Biochemist: The target is a putative toxin-antitoxin system toxin component, PIN family, from a Betaproteobacteria bacterium.

Target sequence: MRVVVDTNVMVSSFFGGPPRAVIDCWRRGEFTLCVSRPLVDEYVEVLQRLGVRKDLVRELLELWAAGYHVVFADATRPLRVVPADSDDNMLFECAVALKAKTIVTGDRAVRRVQRYMDIDVVTPTEFLKIHAK

Starting antibody Fv, each chain numbered sequentially: VH: EVQLLESGGGLVQPGGSLRLSCAASGFTFSDYYMSWVRQAPGKGLEWVSAIDYSGDFIYYADSVKGRFTISRDNSKNTLYLQMNSLRAEDTAVYYCAKFDLPTGQFAFWGQGTLVTVSS VL: DIVMTQSPDSLAVSLGERATINCKSSQSIILELGGEIALAWYQQKPGQPPKLLIYWADDRESGVPDRFSGSGSGTDFTLTISSLQAEDVAVYYCQQHYDAARTFGQGTKVEIK

In silico complex, binder last:
């Protein structure tokens, strides 16, 4: 299953709770993480700006570079799913390019979309409910 | 530099309500998780609740779920705890704490505000 | 919730001697990402808020003297004060930061013998 994970979920995984559990599912290979160049750039920028431990950031970068349960969109096309925020549209652009089934986010504006084409927009808790068996 | 100042504590009867505030300064408040931690007189520390930087992810200790509500106003750099249906066992000093991503822990604490639940 | 259990409840140690505090978790607190141990230690002096000493089981917070060290594996963890000073008289708490519900041990009071 192909999944796009919003930056706020990635960052919040360092606190714990449902965001952590989603990232743990990825680490164990339970889904394939979909990324694009803008999304990876945002992940790295935010993790570094907030001072997350350098060895943890390096491990993430190494896993992504090695393709560890990751697929990378070579190119994406602009979309206007969330008219007020172009950064939020990158999640949908990545998901469309890689035919992801799910976007995981806590952002209310992104979640208000709920579904775009065949892509479901869910919270970490909703994602875990669907995939916790 | 980082300053956290709790207020709103006091004496309240069982079943009553109280709202705590924590005024934050010296850091970009909207970037950080915030938490409430309490300590009953002469007892140990108990984590109460946490809220992420935007209010999207909220967590409660089982002992307070359904009775307490954490919230934040990033435009006022203020963290809140609404406490309802108060019980004697809620009597404690309530600390506001800032989550520090590099340490994964609460590196900065306020001085606390005392809540006493007694008839 | 993950239960954190400290021992002993109190400890009396002579100035300059080693103080050792133990902490056990009710389950593993090792993060899958990075393999790090999500354990912290706090110091609390009377009338003061807690102060973070150790995080990630063995990393000292900035400004914490090097006589404080943390160690452990699995579910068993230790805080060591290699040469107890007068200013180290306090209550010490372990805390897991694995789960969102960040539970604390019951505390260990350290006194001068």
């Amino acid at each position: 299953m192909r999944v796009v994970v919003d930056t706020n979920v990635m960052v919040s995984s360092f606190f714990g709770g449902p965001p952590r559990a989603v990232i743990d599912c990825w680490r164990r290979g339970e889904f394939t993480l979909c990324v694009s160049r803008p999304l990876v750039d945002e992940y790295v920028e935010v993790l570094q700006r907030l001072g997350v431990r350098k060895d943890l950031v390096r491990e993430l970068l190494e896993l992504w570079a090695a393709g560890y349960h990751v697929v990378f969109a070579d190119a994406t096309r602009p979309l206007r799913v969330v008219p007020a925020d172009s950064d939020d549209n990158m999640l949908f652009e990545c998901a469309v390019a890689l035919k992801a089934k799910t976007i995981v986010t806590g952002d209310r504006a992104v979640r208000r979309v709920q579904r775009y084409m065949d892509i479901d927009v869910v919270t970490p808790t909703e994602f875990l409910k669907i995939h916790a068996k | 530099e980082v300053q956290l100042l709790e207020s709103g504590g006091g004496l309240v009867q069982p079943g009553g309500s109280l709202r705590l505030s924590c005024a934050a300064s010296g850091f970009t408040f909207s970037d950080y998780y915030m938490s409430w931690v309490r300590q009953a007189p002469g007892k140990g520390l108990e984590w109460v609740s946490a809220i992420d930087y935007s209010g999207d992810f909220i967590y409660y200790a089982d002992s307070v779920k359904g009775r307490f509500t954490i919230s934040r106003d990033n435009s006022k750099n203020t963290l809140y705890l609404q406490m309802n249906s108060l019980r004697a066992e809620d009597t404690a000093v309530y600390y506001c704490a800032k989550f520090d991503l590099p340490t994964g822990q609460f590196a900065f604490w306020g001085q606390g505000t005392l809540v006493t639940v007694s008839s | 919730d993950i239960v954190m259990t400290q021992s002993p409840d109190s400890l009396a140690v002579s100035l300059g001697e080693r103080a050792t505090i133990n902490c056990k978790s009710s389950q593993s607190i090792i993060l899958e990402l990075g393999g790090e141990i999500a354990l912290a230690w706090y110091q609390q002096k009377p009338g003061q808020p807690p102060k973070l000493l150790i995080y990630w089981a063995d990393d000292r917070e900035s400004g914490v003297p090097d006589r404080f060290s943390g160690s452990g594996s699995g579910t068993d963890f230790t805080l060591t004060i290699s040469s107890l000073q007068a200013e180290d008289v306090a209550v010490y708490y372990c805390q897991q930061h694995y789960d969102a519900a960040r539970t604390f041990g019951q505390g260990t009071k350290v006194e001068i013998k």

Structural biologist: Every structure and binding outcome here is a computer prediction, not a measurement.

Biochemist: Does heavy-chain P102Q impair binding?

Structural biologist: No, predicted binding improves, and this mutant becomes the reference. Pro102, in CDR-H3, rests against target Gly51; glutamine forms a backbone-to-backbone hydrogen bond with it. Neighbouring Leu101 also gains target Phe14 and Val52. Removing the proline ring frees a backbone NH and may let the loop settle closer.

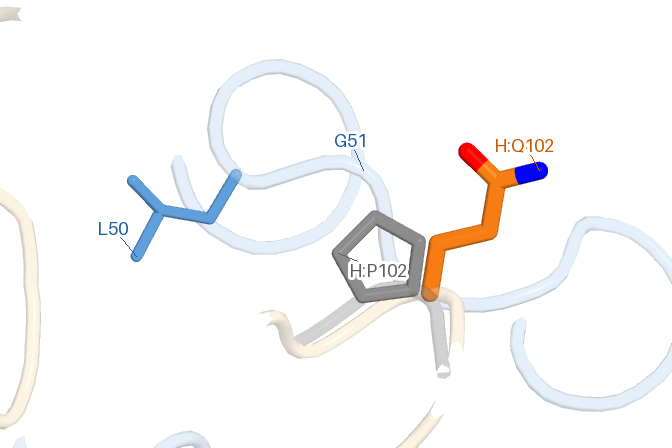
Heavy-chain P102Q beside target Leu50 and Gly51, with the old side chain gray, the new one orange and target residues blue. The close-ups each come from a single predicted structure, whose polar contacts are dashed; a bond that most other predictions lack is treated as absent in the text.

Biochemist: Briefly, heavy-chain D31N and binding?

Structural biologist: Essentially no predicted effect, so the reference stays. In CDR-H1, Asp31's salt bridge to target Arg49 becomes a hydrogen bond, and contact with target Leu50 survives. A neutral polar partner apparently suffices.

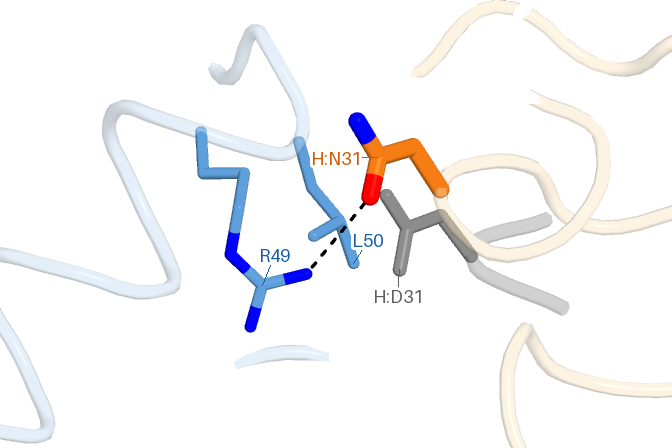
Heavy-chain D31N with target Arg49 and Leu50.

Biochemist: Should heavy-chain F99P plus light-chain E36Q be avoided?

Structural biologist: Yes, predicted binding drops sharply, with no reliable placement of the antibody. In the reference, Phe99 touches target Phe15 and Glu36 forms a salt bridge with target Arg53. Losing the aromatic ring, constraining CDR-H3 or removing the charge could each be responsible.

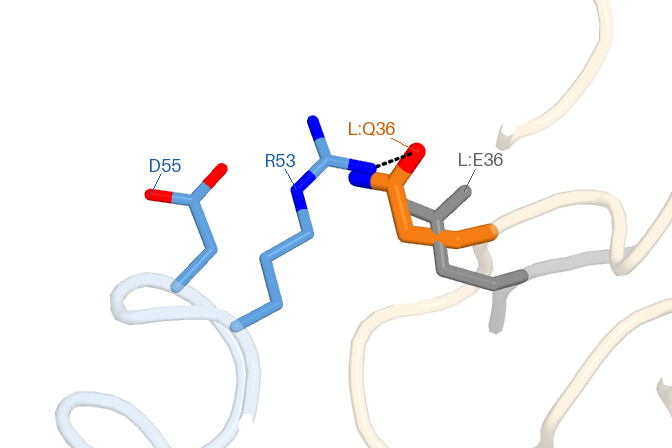
Light-chain E36Q with target Arg53 and Asp55.

Biochemist: How does heavy-chain Y59N affect the favourability of binding?

Structural biologist: It goes far down in the prediction, which yields no trustworthy complex. Tyr59, in CDR-H2, lies against target Phe15. This swap stands alone, so the position clearly matters; small, polar asparagine probably cannot replace the ring's broad surface.

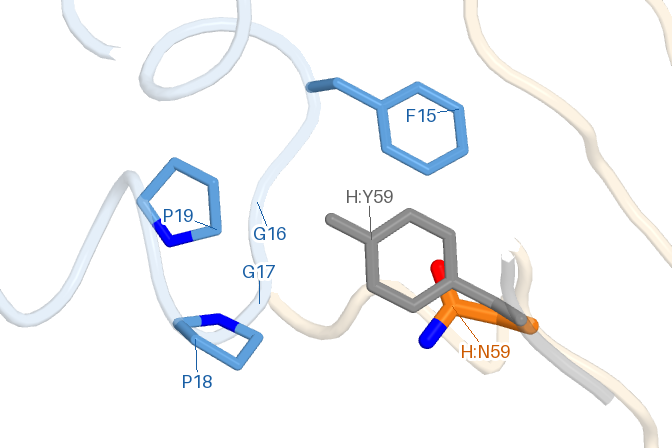
Heavy-chain Y59N near target Phe15 through Pro19.

Biochemist: Does heavy-chain F57Y plus light-chain L33N tend to improve or spoil binding?

Structural biologist: It is predicted to spoil it badly. Phe57 touches target Asn8, Val9, Ser12, Pro19, Gly106 and Pro124; tyrosine keeps only the last three. Leu33 meets target Phe14, Glu59 and Leu60, whereas asparagine reaches only Arg27. Heavy-chain Leu101 loses target Phe14 too. Both swaps add polarity where nonpolar surface seems preferred, so either could be at fault.

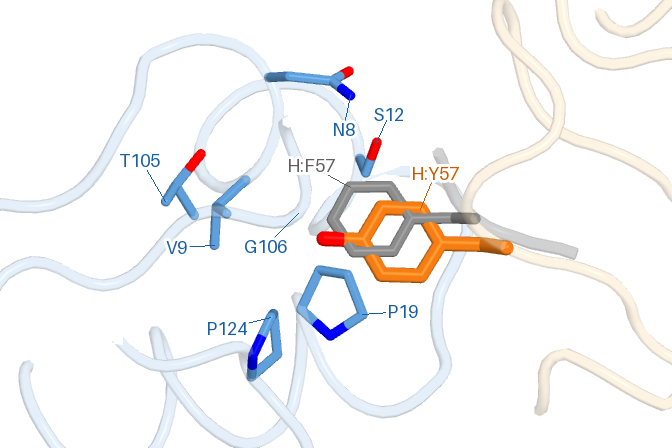
Heavy-chain F57Y among target Asn8, Val9, Ser12, Pro19, Gly106 and Pro124.

Biochemist: Does heavy-chain Y33F+D56E impair binding?

Structural biologist: No, modelled binding is left about the same, and neither swap is kept. Phe33 gives up tyrosine's hydrogen bond to target Ser12, but still touches Ser12 and Phe15 and adds Val11. Glu56 retains the hydrogen bond to target Asn8, while lying near Asp6 as well as Asp107, both like-charged. Small gains and losses may cancel.

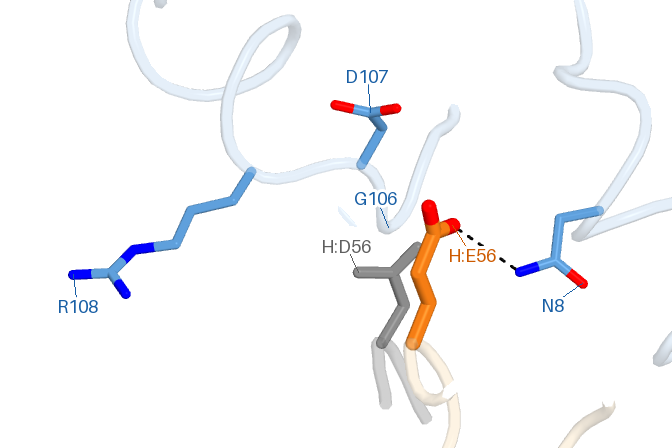
Heavy-chain D56E with target Asn8, Gly106 and Asp107.

Biochemist: Briefly, light-chain L33I+R102K?

Structural biologist: Predicted binding improves, making this the new reference. Ile33, in CDR-L1, keeps target Leu60 and trades Phe14 and Glu59 for Arg27. Lys102, in CDR-L3, touches target Phe15 and hydrogen-bonds to its backbone, just as arginine does. Both swaps preserve the chemistry, and the contacts don't reveal which helps or why.

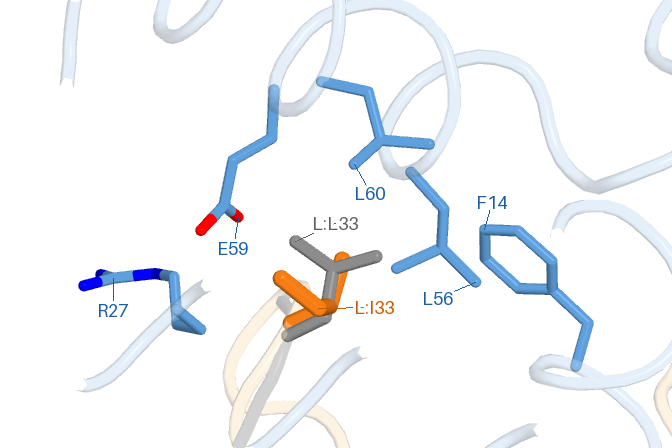
Light-chain L33I with target Phe14, Arg27, Glu59 and Leu60.

Biochemist: Should heavy-chain Y53L+F57S be avoided?

Structural biologist: Yes, computed binding falls steeply. Tyr53 contacts target Asn8 and Leu50, while leucine only grazes Leu50. Ser57 holds none of phenylalanine's contacts steadily, and heavy-chain Asp56 loses its hydrogen bond to target Asn8. Removing both rings probably leaves CDR-H2 too little surface to grip with, though their shares are unknown.

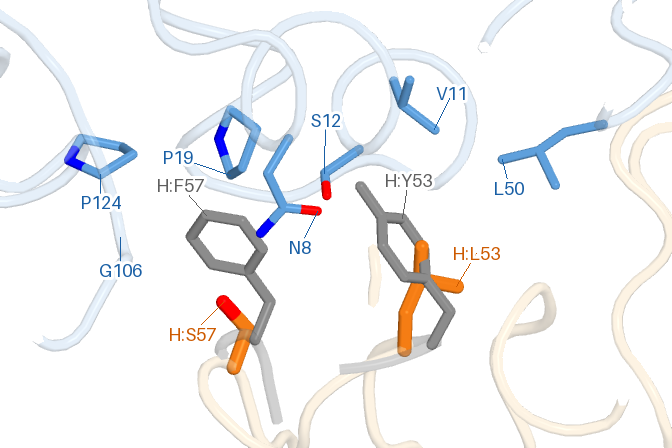
Heavy-chain Y53L+F57S near target Asn8, Ser12, Pro19, Leu50, Gly106 and Pro124.

Biochemist: What does heavy-chain A50W+Y59L do to the favourability of binding?

Structural biologist: It goes down greatly in the model, and the binding arrangement becomes uncertain. Ala50 and Tyr59 both border target Phe15. Tryptophan may crowd a space suited to a methyl group, and leucine, although hydrophobic, lacks tyrosine's flat face. The earlier Y59N result suggests losing that ring could be enough.

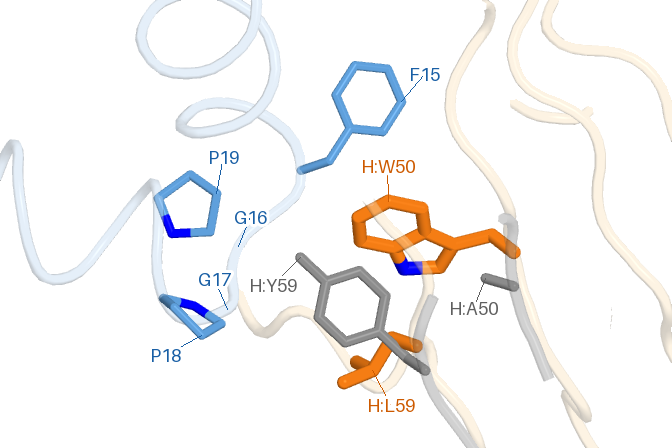
Heavy-chain A50W+Y59L near target Phe15 through Pro19.

Biochemist: Does heavy-chain Y33F+S54I tend to help or harm binding?

Structural biologist: It is predicted to help, and the mutant becomes the reference. Phe33 again exchanges a hydrogen bond to target Ser12 for contact with Val11. Ser54 merely brushes target Asn8, whereas isoleucine sits against it. Heavy-chain Tyr53 gains target Val46, although light-chain Glu32 loses its salt bridge to target Arg28. Fuller packing plausibly outweighs the lost polar bonds. Y33F was neutral alongside D56E, which hints at Ile54, but neither swap is tested alone.

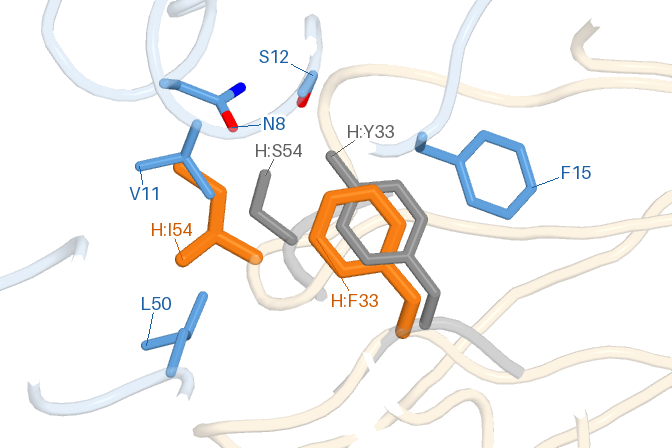
Heavy-chain Y33F+S54I with target Asn8, Val11, Ser12 and Phe15.

Biochemist: Does heavy-chain D31N+D56E weaken binding?

Structural biologist: No, predicted binding stays roughly level, and the reference stands. Asn31 again replaces the salt bridge to target Arg49 with a hydrogen bond. Glu56 keeps target Asn8 and Gly106 but approaches negatively charged Asp6, so its extra length seems to buy nothing.

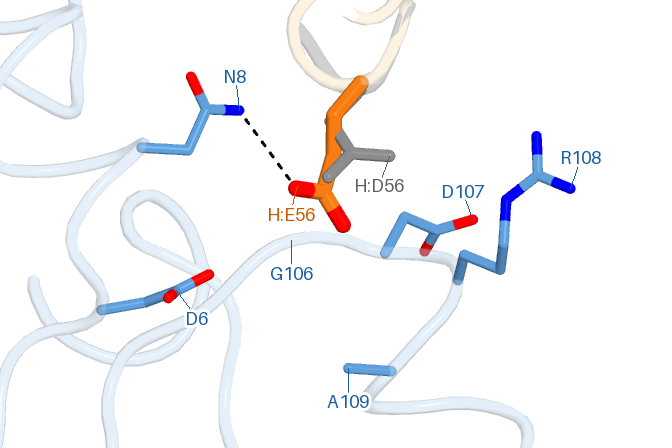
Heavy-chain D56E with target Asp6, Asn8 and Gly106.

Biochemist: In short, heavy-chain D31N plus light-chain E36D?

Structural biologist: No appreciable effect is predicted, so neither is adopted. Asn31 hydrogen-bonds to target Arg49 as before. The shorter Asp36 loses glutamate's packing against target Arg53 but preserves the salt bridge, suggesting that either acid can serve.

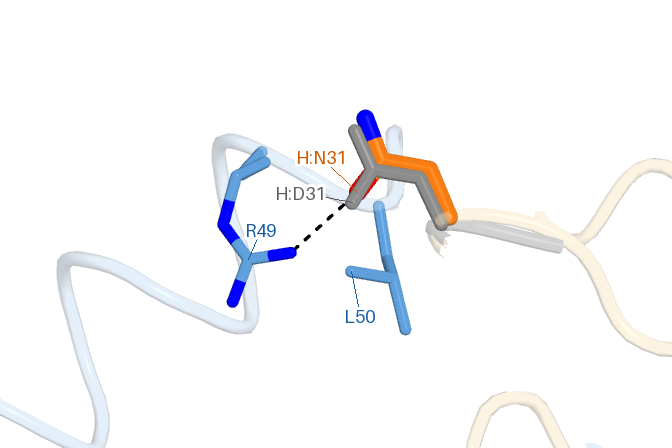
Heavy-chain D31N beside target Arg49 and Leu50.

Biochemist: Should light-chain D59S be avoided?

Structural biologist: Not necessarily; it is neutral in the prediction, and the reference is unchanged. Neither aspartate nor serine at this CDR-L2 position makes lasting contact with the target, which probably explains the indifference.

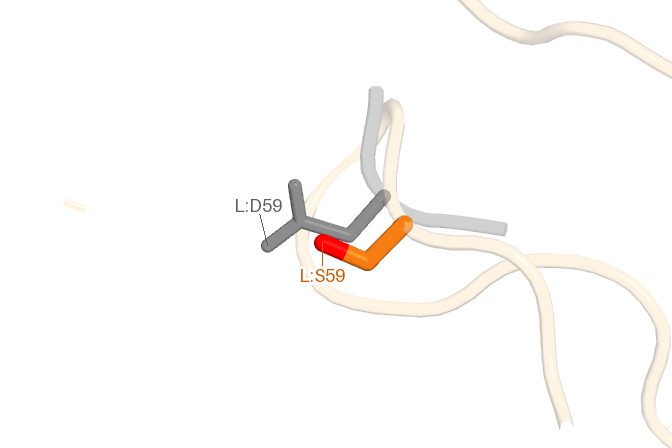
Light-chain D59S, with no target residue near enough to draw.

Biochemist: How is the favourability of binding affected by heavy-chain Y53F plus light-chain Y98L?

Structural biologist: It goes down markedly in the prediction. Tyr53 lies against target Val46 and Leu50; phenylalanine touches Asn8 instead. Leu98 keeps the backbone hydrogen bond to target Arg20. Elsewhere, heavy-chain Phe33 loses target Val11 and light-chain Ile33 loses target Phe14, which it touches in the current reference. The interface seems to loosen broadly, but I cannot assign that to one swap.

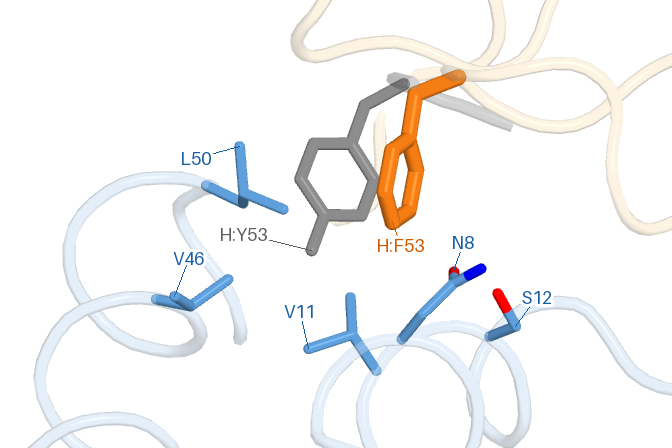
Heavy-chain Y53F with target Asn8, Val46 and Leu50.

Biochemist: Does heavy-chain D52S+L101R tend to improve or spoil binding?

Structural biologist: It is expected to spoil it severely, and no dependable complex emerges. In the reference, Asp52 hydrogen-bonds to target Asn8, and Leu101 nestles among target Phe14, Leu50 and Val52. Placing a charge in that greasy patch is probably costly, and serine may also be too short to reach Asn8.

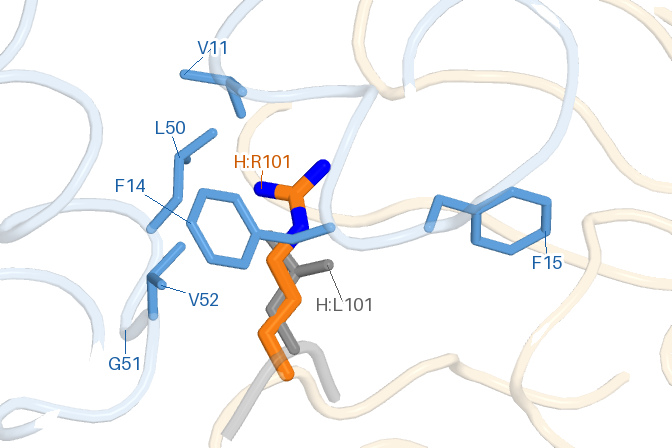
Heavy-chain L101R with target Phe14, Leu50 and Val52.

Biochemist: Does heavy-chain D56E plus light-chain E36D impair binding?

Structural biologist: No, it is predicted to remain about the same, so the reference holds. Glu56 maintains the hydrogen bond to target Asn8, again near Asp6, and Asp36 maintains the salt bridge to target Arg53. Both sites appear to tolerate either acid length.

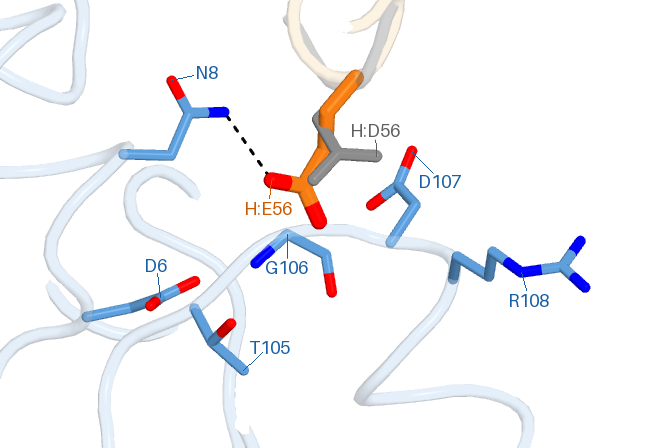
Heavy-chain D56E near target Asp6, Asn8 and Gly106.

Biochemist: Which design comes out best overall?

Structural biologist: The one carrying heavy-chain Y33F+S54I+P102Q and light-chain L33I+R102K. Its predicted binding is far better than the starting design's, and its interface is modelled with confidence.

Final sequence: VH: EVQLLESGGGLVQPGGSLRLSCAASGFTFSDYFMSWVRQAPGKGLEWVSAIDYIGDFIYYADSVKGRFTISRDNSKNTLYLQMNSLRAEDTAVYYCAKFDLQTGQFAFWGQGTLVTVSS VL: DIVMTQSPDSLAVSLGERATINCKSSQSIILEIGGEIALAWYQQKPGQPPKLLIYWADDRESGVPDRFSGSGSGTDFTLTISSLQAEDVAVYYCQQHYDAAKTFGQGTKVEIK

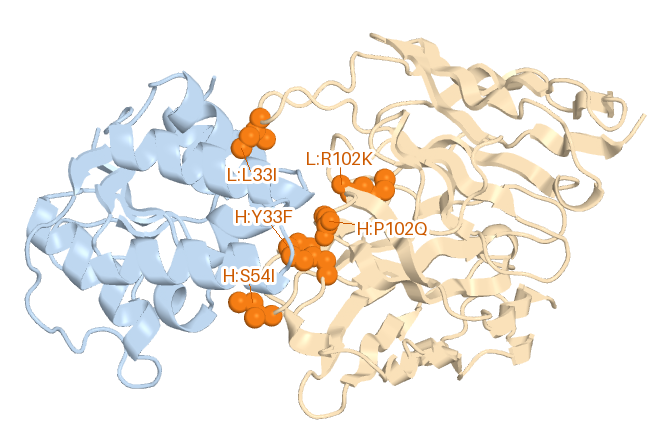
The final complex, with the target pale blue, the binder pale orange and side chains that differ from the start as orange spheres.

Biochemist: What does this target want from a binder?

Structural biologist: The predictions favour a close, largely nonpolar enclosure of target Phe15: aromatic rings at heavy-chain 33, 59 and 99, small residues at heavy-chain 50 and light-chain 100, and light-chain Lys102 bonding to the target backbone. They also favour heavy-chain Phe57 spanning target Val9, Pro19 and Pro124, Tyr53 against target Val46 and Leu50, and Ile54 against target Asn8. Aliphatic side chains at heavy-chain 101 and light-chain 33 suit the surface around target Phe14, and heavy-chain Gln102 allows a backbone bond to target Gly51.

Polar positions look more forgiving when their bonds survive. Either acid serves at light-chain 36, facing target Arg53, and at heavy-chain 56, which joins Asp52 in bonding to target Asn8. Heavy-chain 31 accepts aspartate or asparagine opposite target Arg49.

The predictions argue most directly against losing the ring of heavy-chain Tyr59. On evidence from paired swaps only, they also disfavour replacing heavy-chain Tyr53, Phe57 or Phe99, enlarging heavy-chain Ala50, and putting polar or charged groups at heavy-chain 101 or light-chain 33.